# Design review: a minibinder for an Actinomycetota carbonic anhydrase

Target, a carbonic anhydrase from Actinomycetota (possibly a single domain of it): MRARPARPATGVAVLACMDARLDVHALLGLGEGDAHVLRNAGGVVTDDMVRSLAVSQHELGTTEIILLHHTQCGMITITDEGFRNKLLERTGSRPDWPVHAFDDLEASVRLSISLLRSNPFLAATTSVRGFVYDVASGALREVSA

Starting design, an 80-residue minibinder: DDDDEEEERMAESAADLLRDMAEIAKENPKFADQVRDQARWQLRYMKRNGFPEEDIEYMKNFVDELFDEYGLRDDDDDDQ

In silico complex, binder last:
């Protein structure tokens, strides 16, 4: 029997890297309708992600945010300056938005936790937890904030 | 109950989180821009939303000290 409320059944919102190797529902043991799943390059906190998380929380009742990063992330292989220069070369324009490249997965997760906890548009009681999925071994590990 | 006694003082809570981010940036300089941006955003947010002047001044002094301690100064130092 399947329930289909508008509100996610677990109260969880996930912000994950968009990498195709991440099957977010399978990795977190989530079924259909259990959670909101948000994705971007690197699984990083951006203004649009904050907007989406605020709607998720205040209109749709989520109370826990899970950050999901993974090993062998493509964002580790670039730099902000390098990628902006590549875009300038290929498109004729340099973006005025940050790329948010990083070279330390755990540090990126910890930074994201602090960014979300400090955001006044998210409830102070919001649970924020971060994880790294090892694409080679399949292990999932929580990052201490 | 301990959880109920925590004061919702945005300035002190935000200061603790900014320090956590500065510690991360100390070991990972790529994040320095994000930490500076967050600190400046916090001050603008407090001013725009009419926080008590005492709290705004606390945060401003905190950010000044934080930037000095963690080597986060950039273009803002040139605006003096």

The site centers on a target helix bearing Ala107, Ser108, Arg110, Leu111, Ser114, Leu115, Arg117 and Ser118. Loops flank it, with the target's Ile78 and His100 through Asp104 at one end and Pro120 and Phe121 at the other. The binder meets this surface with its first two helices.

All structures and effects on binding here are computed, so they are plausible estimates rather than measurements. Each candidate is made from, and compared with, the best design so far, called the parent. Replacements are always in the binder, and residues numbered 100 or above always belong to the target.

## 1. Positions 10 and 21

Changing methionine 10 to isoleucine and methionine 21 to valine is predicted to impair binding severely. In the parent's first helix, Met10 rests on Pro120, while Met21 lies across Leu111, Ser114 and Leu115. The candidate has no reliable placement on the target. Both new side chains branch close to the backbone and may lack methionine's reach, but their effects cannot be separated.

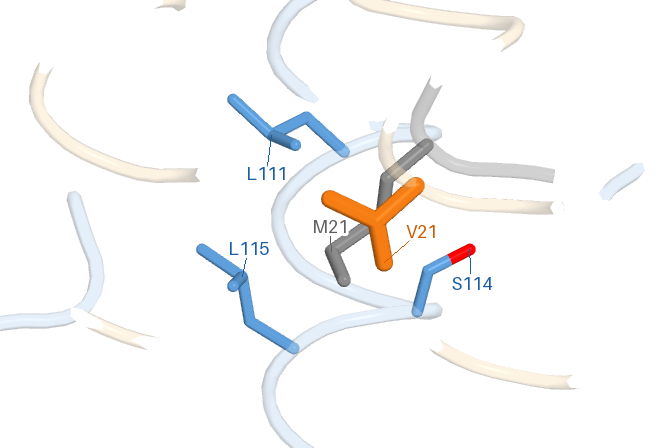
Methionine 21 to valine beside Leu111, Ser114 and Leu115, with the old side chain gray, the new one orange and the target's residues blue. The close-ups each come from a single predicted structure, whose polar contacts are dashed; a bond that most other predictions lack is treated as absent in the text.

## 2. Position 21

Methionine 21 to arginine is predicted to impair binding. Again no dependable complex emerges. Arginine has ample length but brings a charge to Leu111 and Leu115, so this position probably needs nonpolar character.

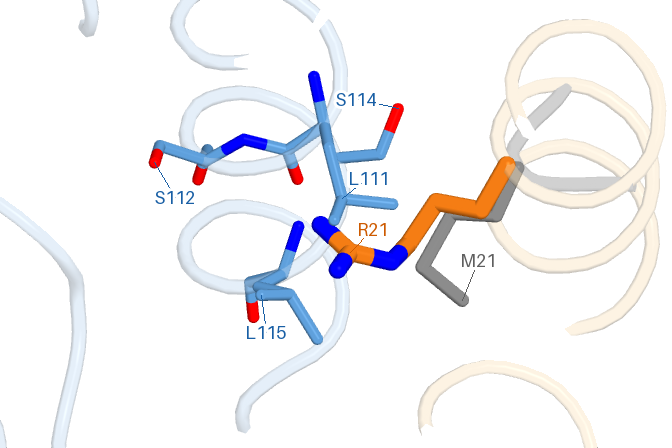
Methionine 21 to arginine, overlaid on the parent's pose, near Leu111, Ser112, Ser114 and Leu115.

## 3. Positions 17, 30 and 35

A large loss of binding is predicted for leucine 17 to isoleucine, lysine 30 to glutamate and valine 35 to leucine. In the parent, Leu17 lies against Ser114, Arg117 and Ser118, and Val35 only grazes Leu111. Lys30, in the second helix, hydrogen-bonds to the backbone of the target's Ile78 and leans on Phe102 and Asp103. Glutamate could be repelled by that acidic loop, though the candidate's position is too uncertain to confirm this.

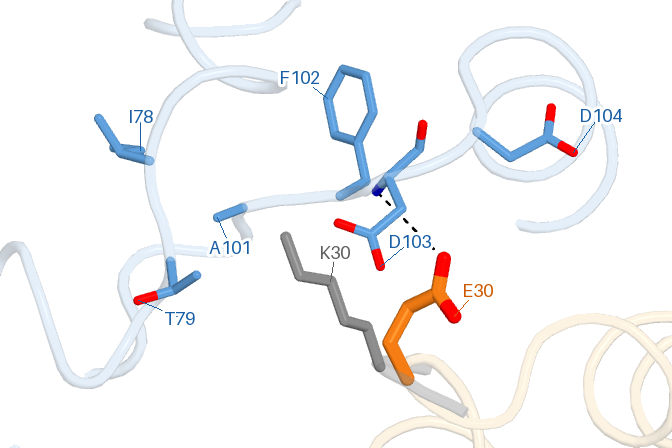
Lysine 30 to glutamate near the target's Ile78, Thr79, Phe102 and Asp103.

## 4. Position 17

Leucine 17 to glutamate is predicted to improve binding greatly. Glu17 keeps leucine's contacts with Ser114, Arg117 and Ser118 and adds a hydrogen bond to Ser114. A carboxylate plausibly suits this polar patch better than a hydrocarbon does, and the positive charge of Arg117 may help, although no salt bridge appears. This candidate becomes the parent.

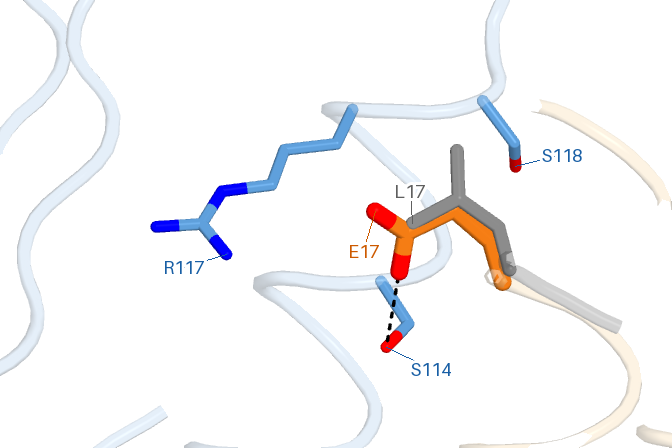
Leucine 17 to glutamate among Ser114, Arg117 and Ser118.

## 5. Position 31

With phenylalanine 31 to tyrosine, the prediction is severely impaired binding. Phe31, in the second helix, nestles among Phe102, Ala107, Ser108 and Leu111. Tyrosine retains only Ala107 and Leu111, and the binder's Gln34 loses its contact with His100. The pocket seems unable to accommodate the added hydroxyl.

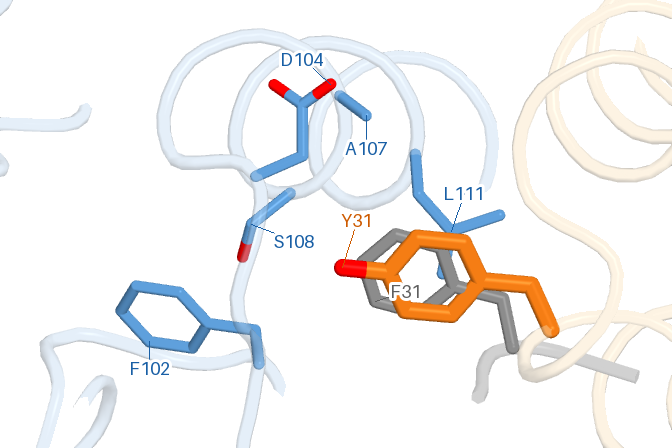
Phenylalanine 31 to tyrosine beside Phe102, Ala107, Ser108 and Leu111.

## 6. Position 24

Isoleucine 24 to leucine leaves predicted binding essentially unchanged. Either isomer covers Ala107, Arg110 and Leu111 from the first helix. Lys30 gains a salt bridge to Asp103 without evident benefit, and the parent keeps Ile24.

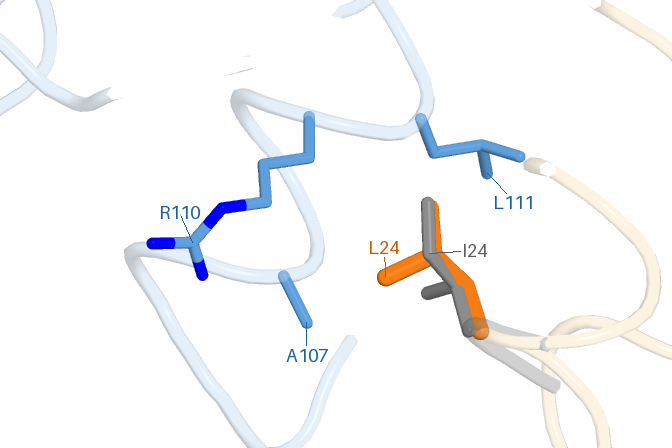
Isoleucine 24 to leucine against Ala107, Arg110 and Leu111.

## 7. Positions 30, 34 and 38

Together, lysine 30 to glycine, glutamine 34 to methionine and glutamine 38 to arginine are predicted to impair binding sharply. Gly30 gives up lysine's hold on the target loops, Met34 keeps Leu111 but loses His100, and the binder's Tyr45 slips off Phe121. Arg38 stays on Leu115 and adds hydrogen bonds to the side chain and backbone of Ser118, apparently too little to compensate. Glycine may also destabilize the second helix.

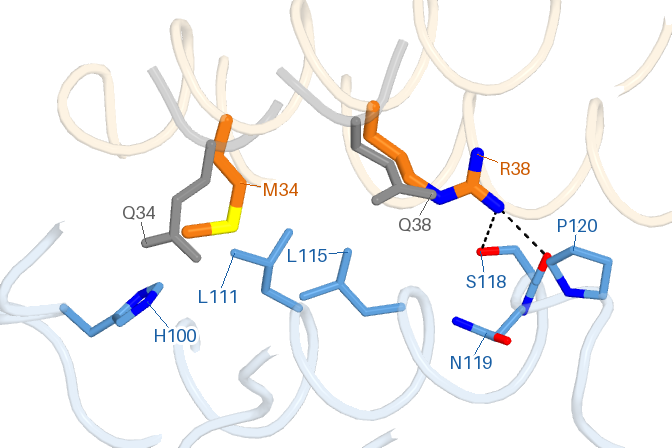
Glutamine 34 to methionine and glutamine 38 to arginine, with His100, Leu111, Leu115 and Ser118.

## 8. Positions 17, 30 and 31

Glutamate 17 to lysine, lysine 30 to glutamine and phenylalanine 31 to leucine are jointly predicted to impair binding. Lys17 touches only Ser118, losing the Ser114 hydrogen bond. Gln30 remains against Phe102 and Asp103 but no longer bonds to the target's Ile78. Leu31 keeps phenylalanine's partners, so the loss may arise at the other positions, though none is isolated.

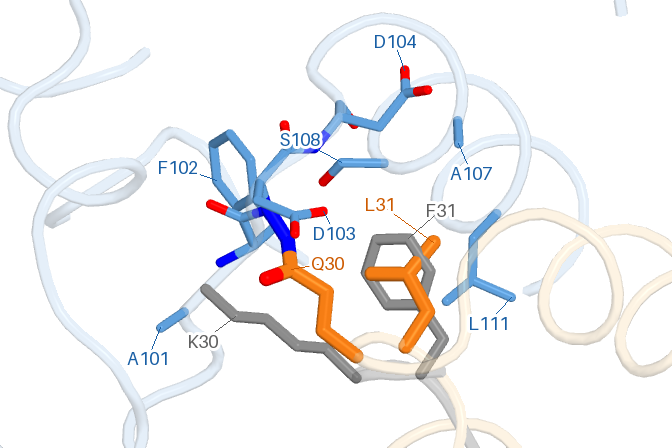
Lysine 30 to glutamine and phenylalanine 31 to leucine, with Phe102, Asp103, Ala107 and Leu111.

## 9. Position 45

Tyrosine 45 to glutamate is predicted to impair binding heavily. The tyrosine ring, far along the second helix, sits on Pro120 and Phe121, whereas glutamate finds no lasting partner. Lys30 also loses Phe102 at the opposite end of the site. Covering the proline and phenylalanine rings may therefore help seat the whole helix.

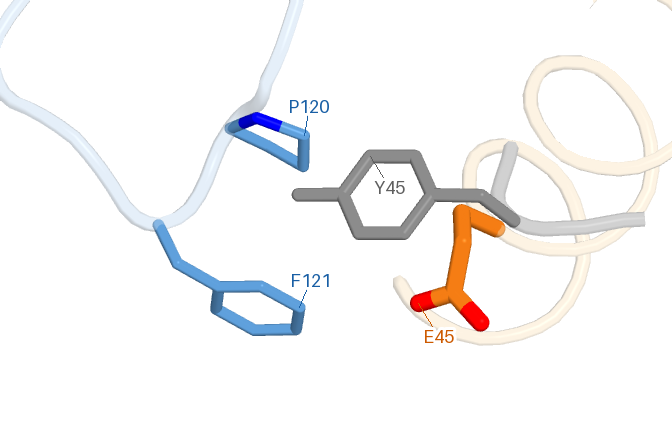
Tyrosine 45 to glutamate beside Pro120 and Phe121.

## 10. Positions 20 and 28

Aspartate 20 to lysine with asparagine 28 to histidine is predicted to improve binding. Asn28, in the loop between the first two helices, only brushes Asp103, Asp104 and Ala107, while histidine settles against Asp104 and Ala107. The binder's Glu27 also gains a salt bridge to Arg110. Asp20 hardly reaches Ser114, and Lys20 puts a positive charge near Arg117, which would normally be unfavorable. The new contacts may outweigh that repulsion, but neither replacement is tested alone. Both pass into the new parent.

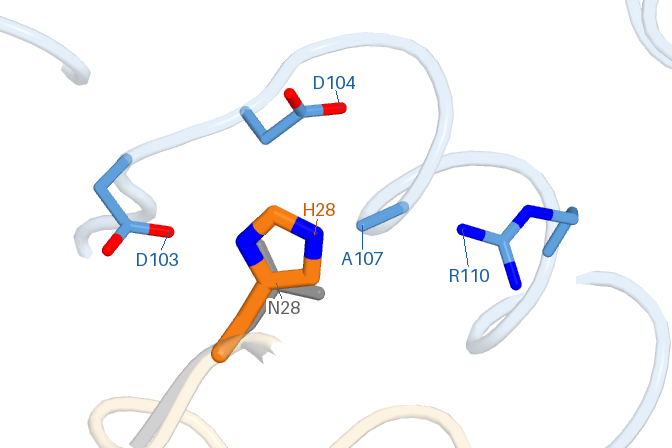
Asparagine 28 to histidine near Asp103, Asp104, Ala107 and Arg110.

## 11. Position 65

No appreciable change in binding is predicted for glutamate 65 to glycine. This third-helix position makes no sustained contact with the target in either form. The parent retains Glu65.

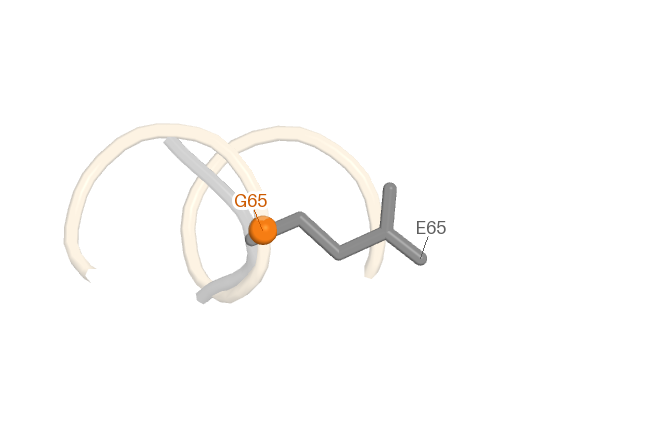
Glutamate 65 to glycine, with no target residue near enough to draw.

## 12. Positions 17, 21 and 27

Combining glutamate 17 to serine, methionine 21 to glutamine and glutamate 27 to arginine is predicted to impair binding greatly. The short Ser17 only skims Ser114 and Ser118. Gln21 hydrogen-bonds to Ser114 and keeps Leu111 but leaves Leu115. Arg27 forfeits the Arg110 salt bridge, and Gln34 comes away from Leu111. Bonding to Ser114 from another position does not seem to offset these losses.

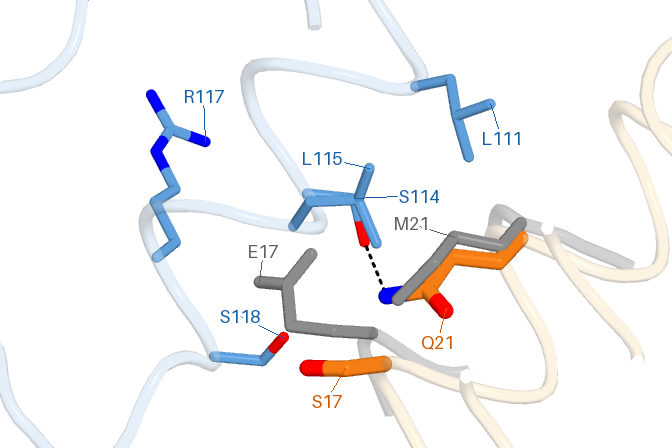
Methionine 21 to glutamine and glutamate 17 to serine, with Leu111, Ser114, Leu115, Arg117 and Ser118.

## 13. Position 17

Glutamate 17 to threonine is predicted to impair binding severely. Threonine touches both serines but hydrogen-bonds to Ser118 instead of Ser114 and loses Arg117. Met21 parts from Ser114, and Lys20 moves away from Arg117. Polarity alone thus appears insufficient, and glutamate's reach and charge probably matter.

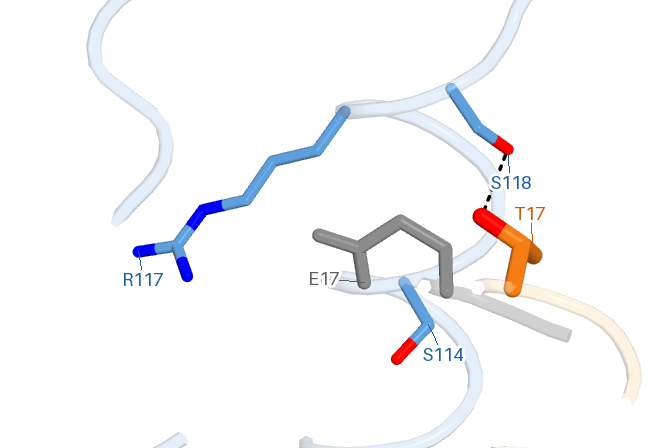
Glutamate 17 to threonine beside Ser114, Arg117 and Ser118.

## 14. Positions 17, 24 and 38

For glutamate 17 to methionine, isoleucine 24 to methionine and glutamine 38 to serine, the model predicts greatly impaired binding. The candidate cannot be placed with confidence, so its contacts are unknown. Methionine cannot reproduce the carboxylate's bond to Ser114, and serine may fall short of Leu115. Any effect of replacing Ile24 beside Arg110 and Leu111 is obscured.

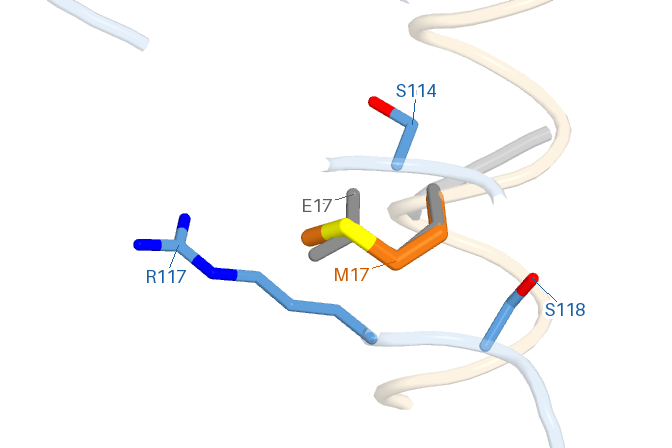
Glutamate 17 to methionine near Ser114, Arg117 and Ser118.

## 15. Positions 13, 55 and 61

Serine 13 to arginine, aspartate 55 to phenylalanine and asparagine 61 to aspartate are together predicted to improve binding. Ser13, in the first helix, has no steady partner, whereas arginine reaches out to bond with the Arg117 backbone and rest on Ala124. The binder's Gln42 gains a hydrogen bond to the Ser118 backbone. Positions 55 and 61, in the third helix, stay clear of the target. Arg13 is the likeliest contributor, although indirect effects of the others remain possible. All three are carried forward.

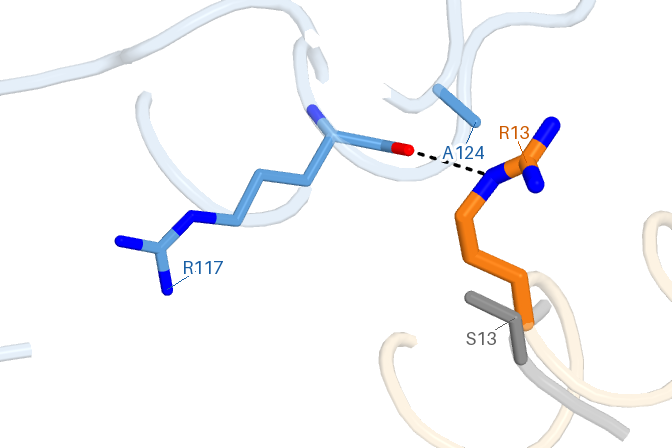
Serine 13 to arginine with Arg117 and Ala124.

## 16. Positions 17 and 24

Glutamate 17 to tryptophan with isoleucine 24 to valine is predicted to impair binding strongly. Tryptophan covers glutamate's partners plus Ile113 but makes no hydrogen bond to Ser114. The smaller Val24 keeps Ala107 and loses Arg110 and Leu111. Either change could be responsible, and broader contact at position 17 does not rescue the pair.

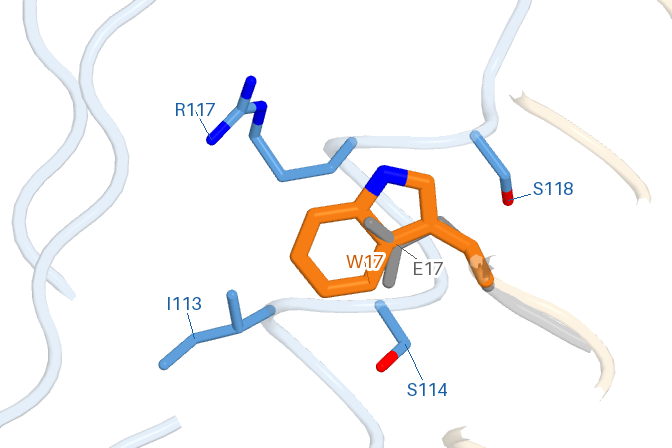
Glutamate 17 to tryptophan against Ile113, Ser114, Arg117 and Ser118.

## 17. Position 24

On the present parent, isoleucine 24 to leucine makes little difference to predicted binding. Leucine again preserves the contacts with Ala107, Arg110 and Leu111. The Glu27 salt bridge and Gln34's contact with Leu111 disappear at no evident cost. Ile24 stays.

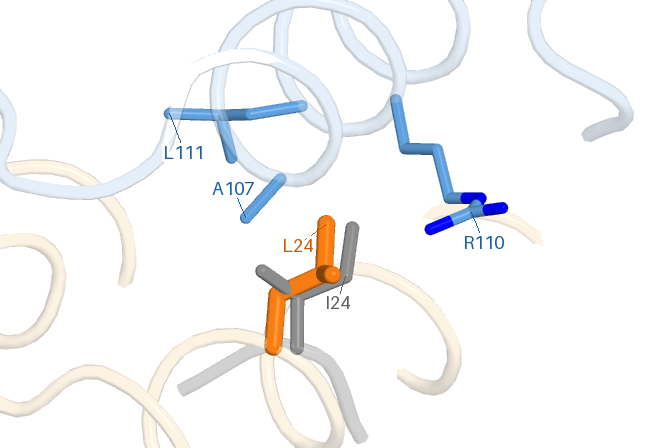
Isoleucine 24 to leucine beside Ala107, Arg110 and Leu111.

## 18. Positions 17 and 24

Glutamate 17 to leucine paired with isoleucine 24 to valine is predicted to impair binding by a wide margin. Leu17 touches Ser114, Leu115 and Ser118 but lacks the hydrogen bond and the Arg117 contact, while Val24 holds only Leu111. Met21 loses Ser114, and Glu27 loses its salt bridge. Lys30 gains hydrogen bonds with the target's Ile76 and Asp103, and Gln34 with Ala101, without making up the deficit. Candidate 4 suggests that reverting position 17 accounts for much of the loss.

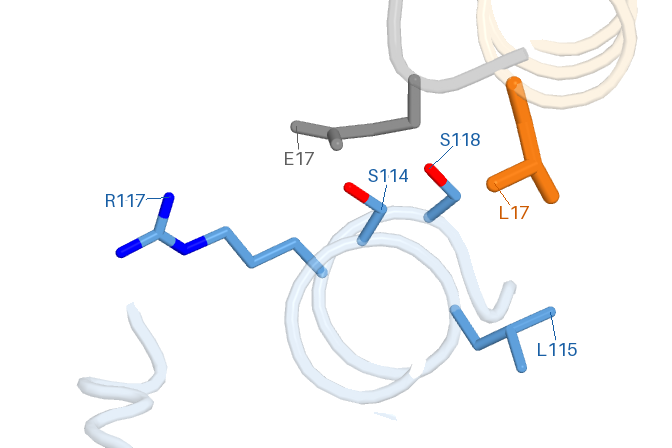
Glutamate 17 to leucine among Ser114, Leu115, Arg117 and Ser118.

## 19. Position 27

Predicted binding holds steady with glutamate 27 to aspartate. The shorter acid, at the end of the first helix, loses the Arg110 salt bridge, while Gln34 gains a hydrogen bond to His100. As in candidate 17, the bridge appears dispensable. The parent keeps Glu27.

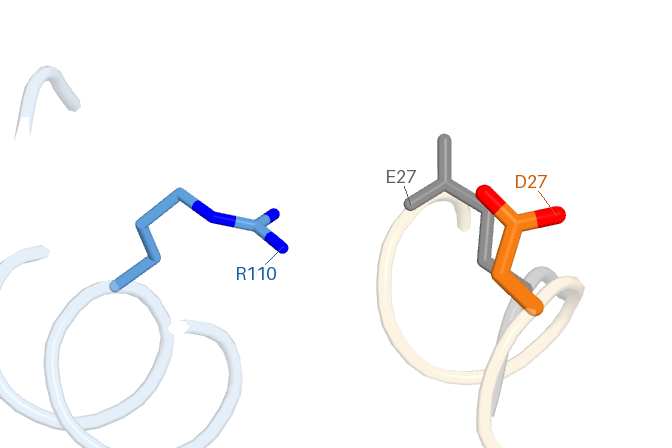
Glutamate 27 to aspartate near Arg110.

## The best design

Candidate 15 is the best overall: DDDDEEEERMAERAADELRKMAEIAKEHPKFADQVRDQARWQLRYMKRNGFPEEFIEYMKDFVDELFDEYGLRDDDDDDQ

It differs from the start by Arg13, Glu17, Lys20, His28, Phe55 and Asp61. It is predicted to bind far better, and its interface is modelled with confidence.

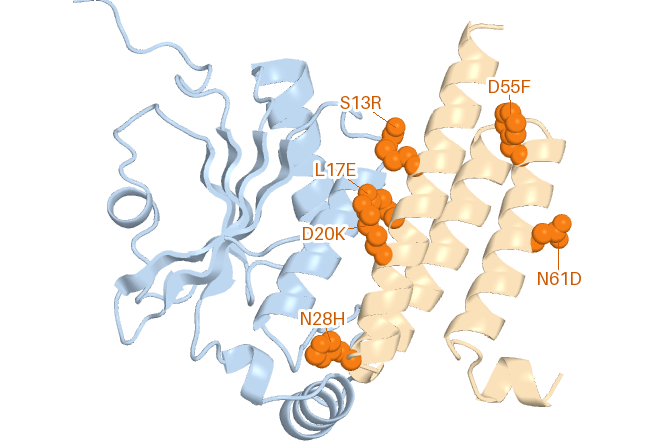
The final complex, with the target pale blue, the binder pale orange and the side chains that differ from the start as orange spheres.

## What the target wants

The predictions favor nonpolar coverage along the site, with polar groups placed precisely beside it. The clearest preference is for glutamate at binder position 17, bonding to Ser114 next to Arg117. Every candidate with another residue there fares worse, though only leucine and threonine are compared in isolation.

The nonpolar coverage comes from Met21 over Leu111 and Leu115, isoleucine or leucine at position 24, Phe31 beside Phe102, and Tyr45 on Pro120 and Phe121. Met10 and Trp41 also meet Pro120, but Met10 is never varied alone and Trp41 is untested. The predictions argue against arginine at 21, a hydroxyl on the ring at 31 and glutamate at 45. Valine at 21 or 24 is suspect, though it appears only in combinations.

At the edges, the favored designs keep Lys30 against the target's loops and the glutamines at 34 and 38. They add Arg13 toward the Arg117 backbone and His28 against Asp104 and Ala107, each supported only as part of a group. Position 65 and the Arg110 salt bridge seem to matter little, and extra hydrogen bonds are not predicted to rescue a design that gives up its central contacts.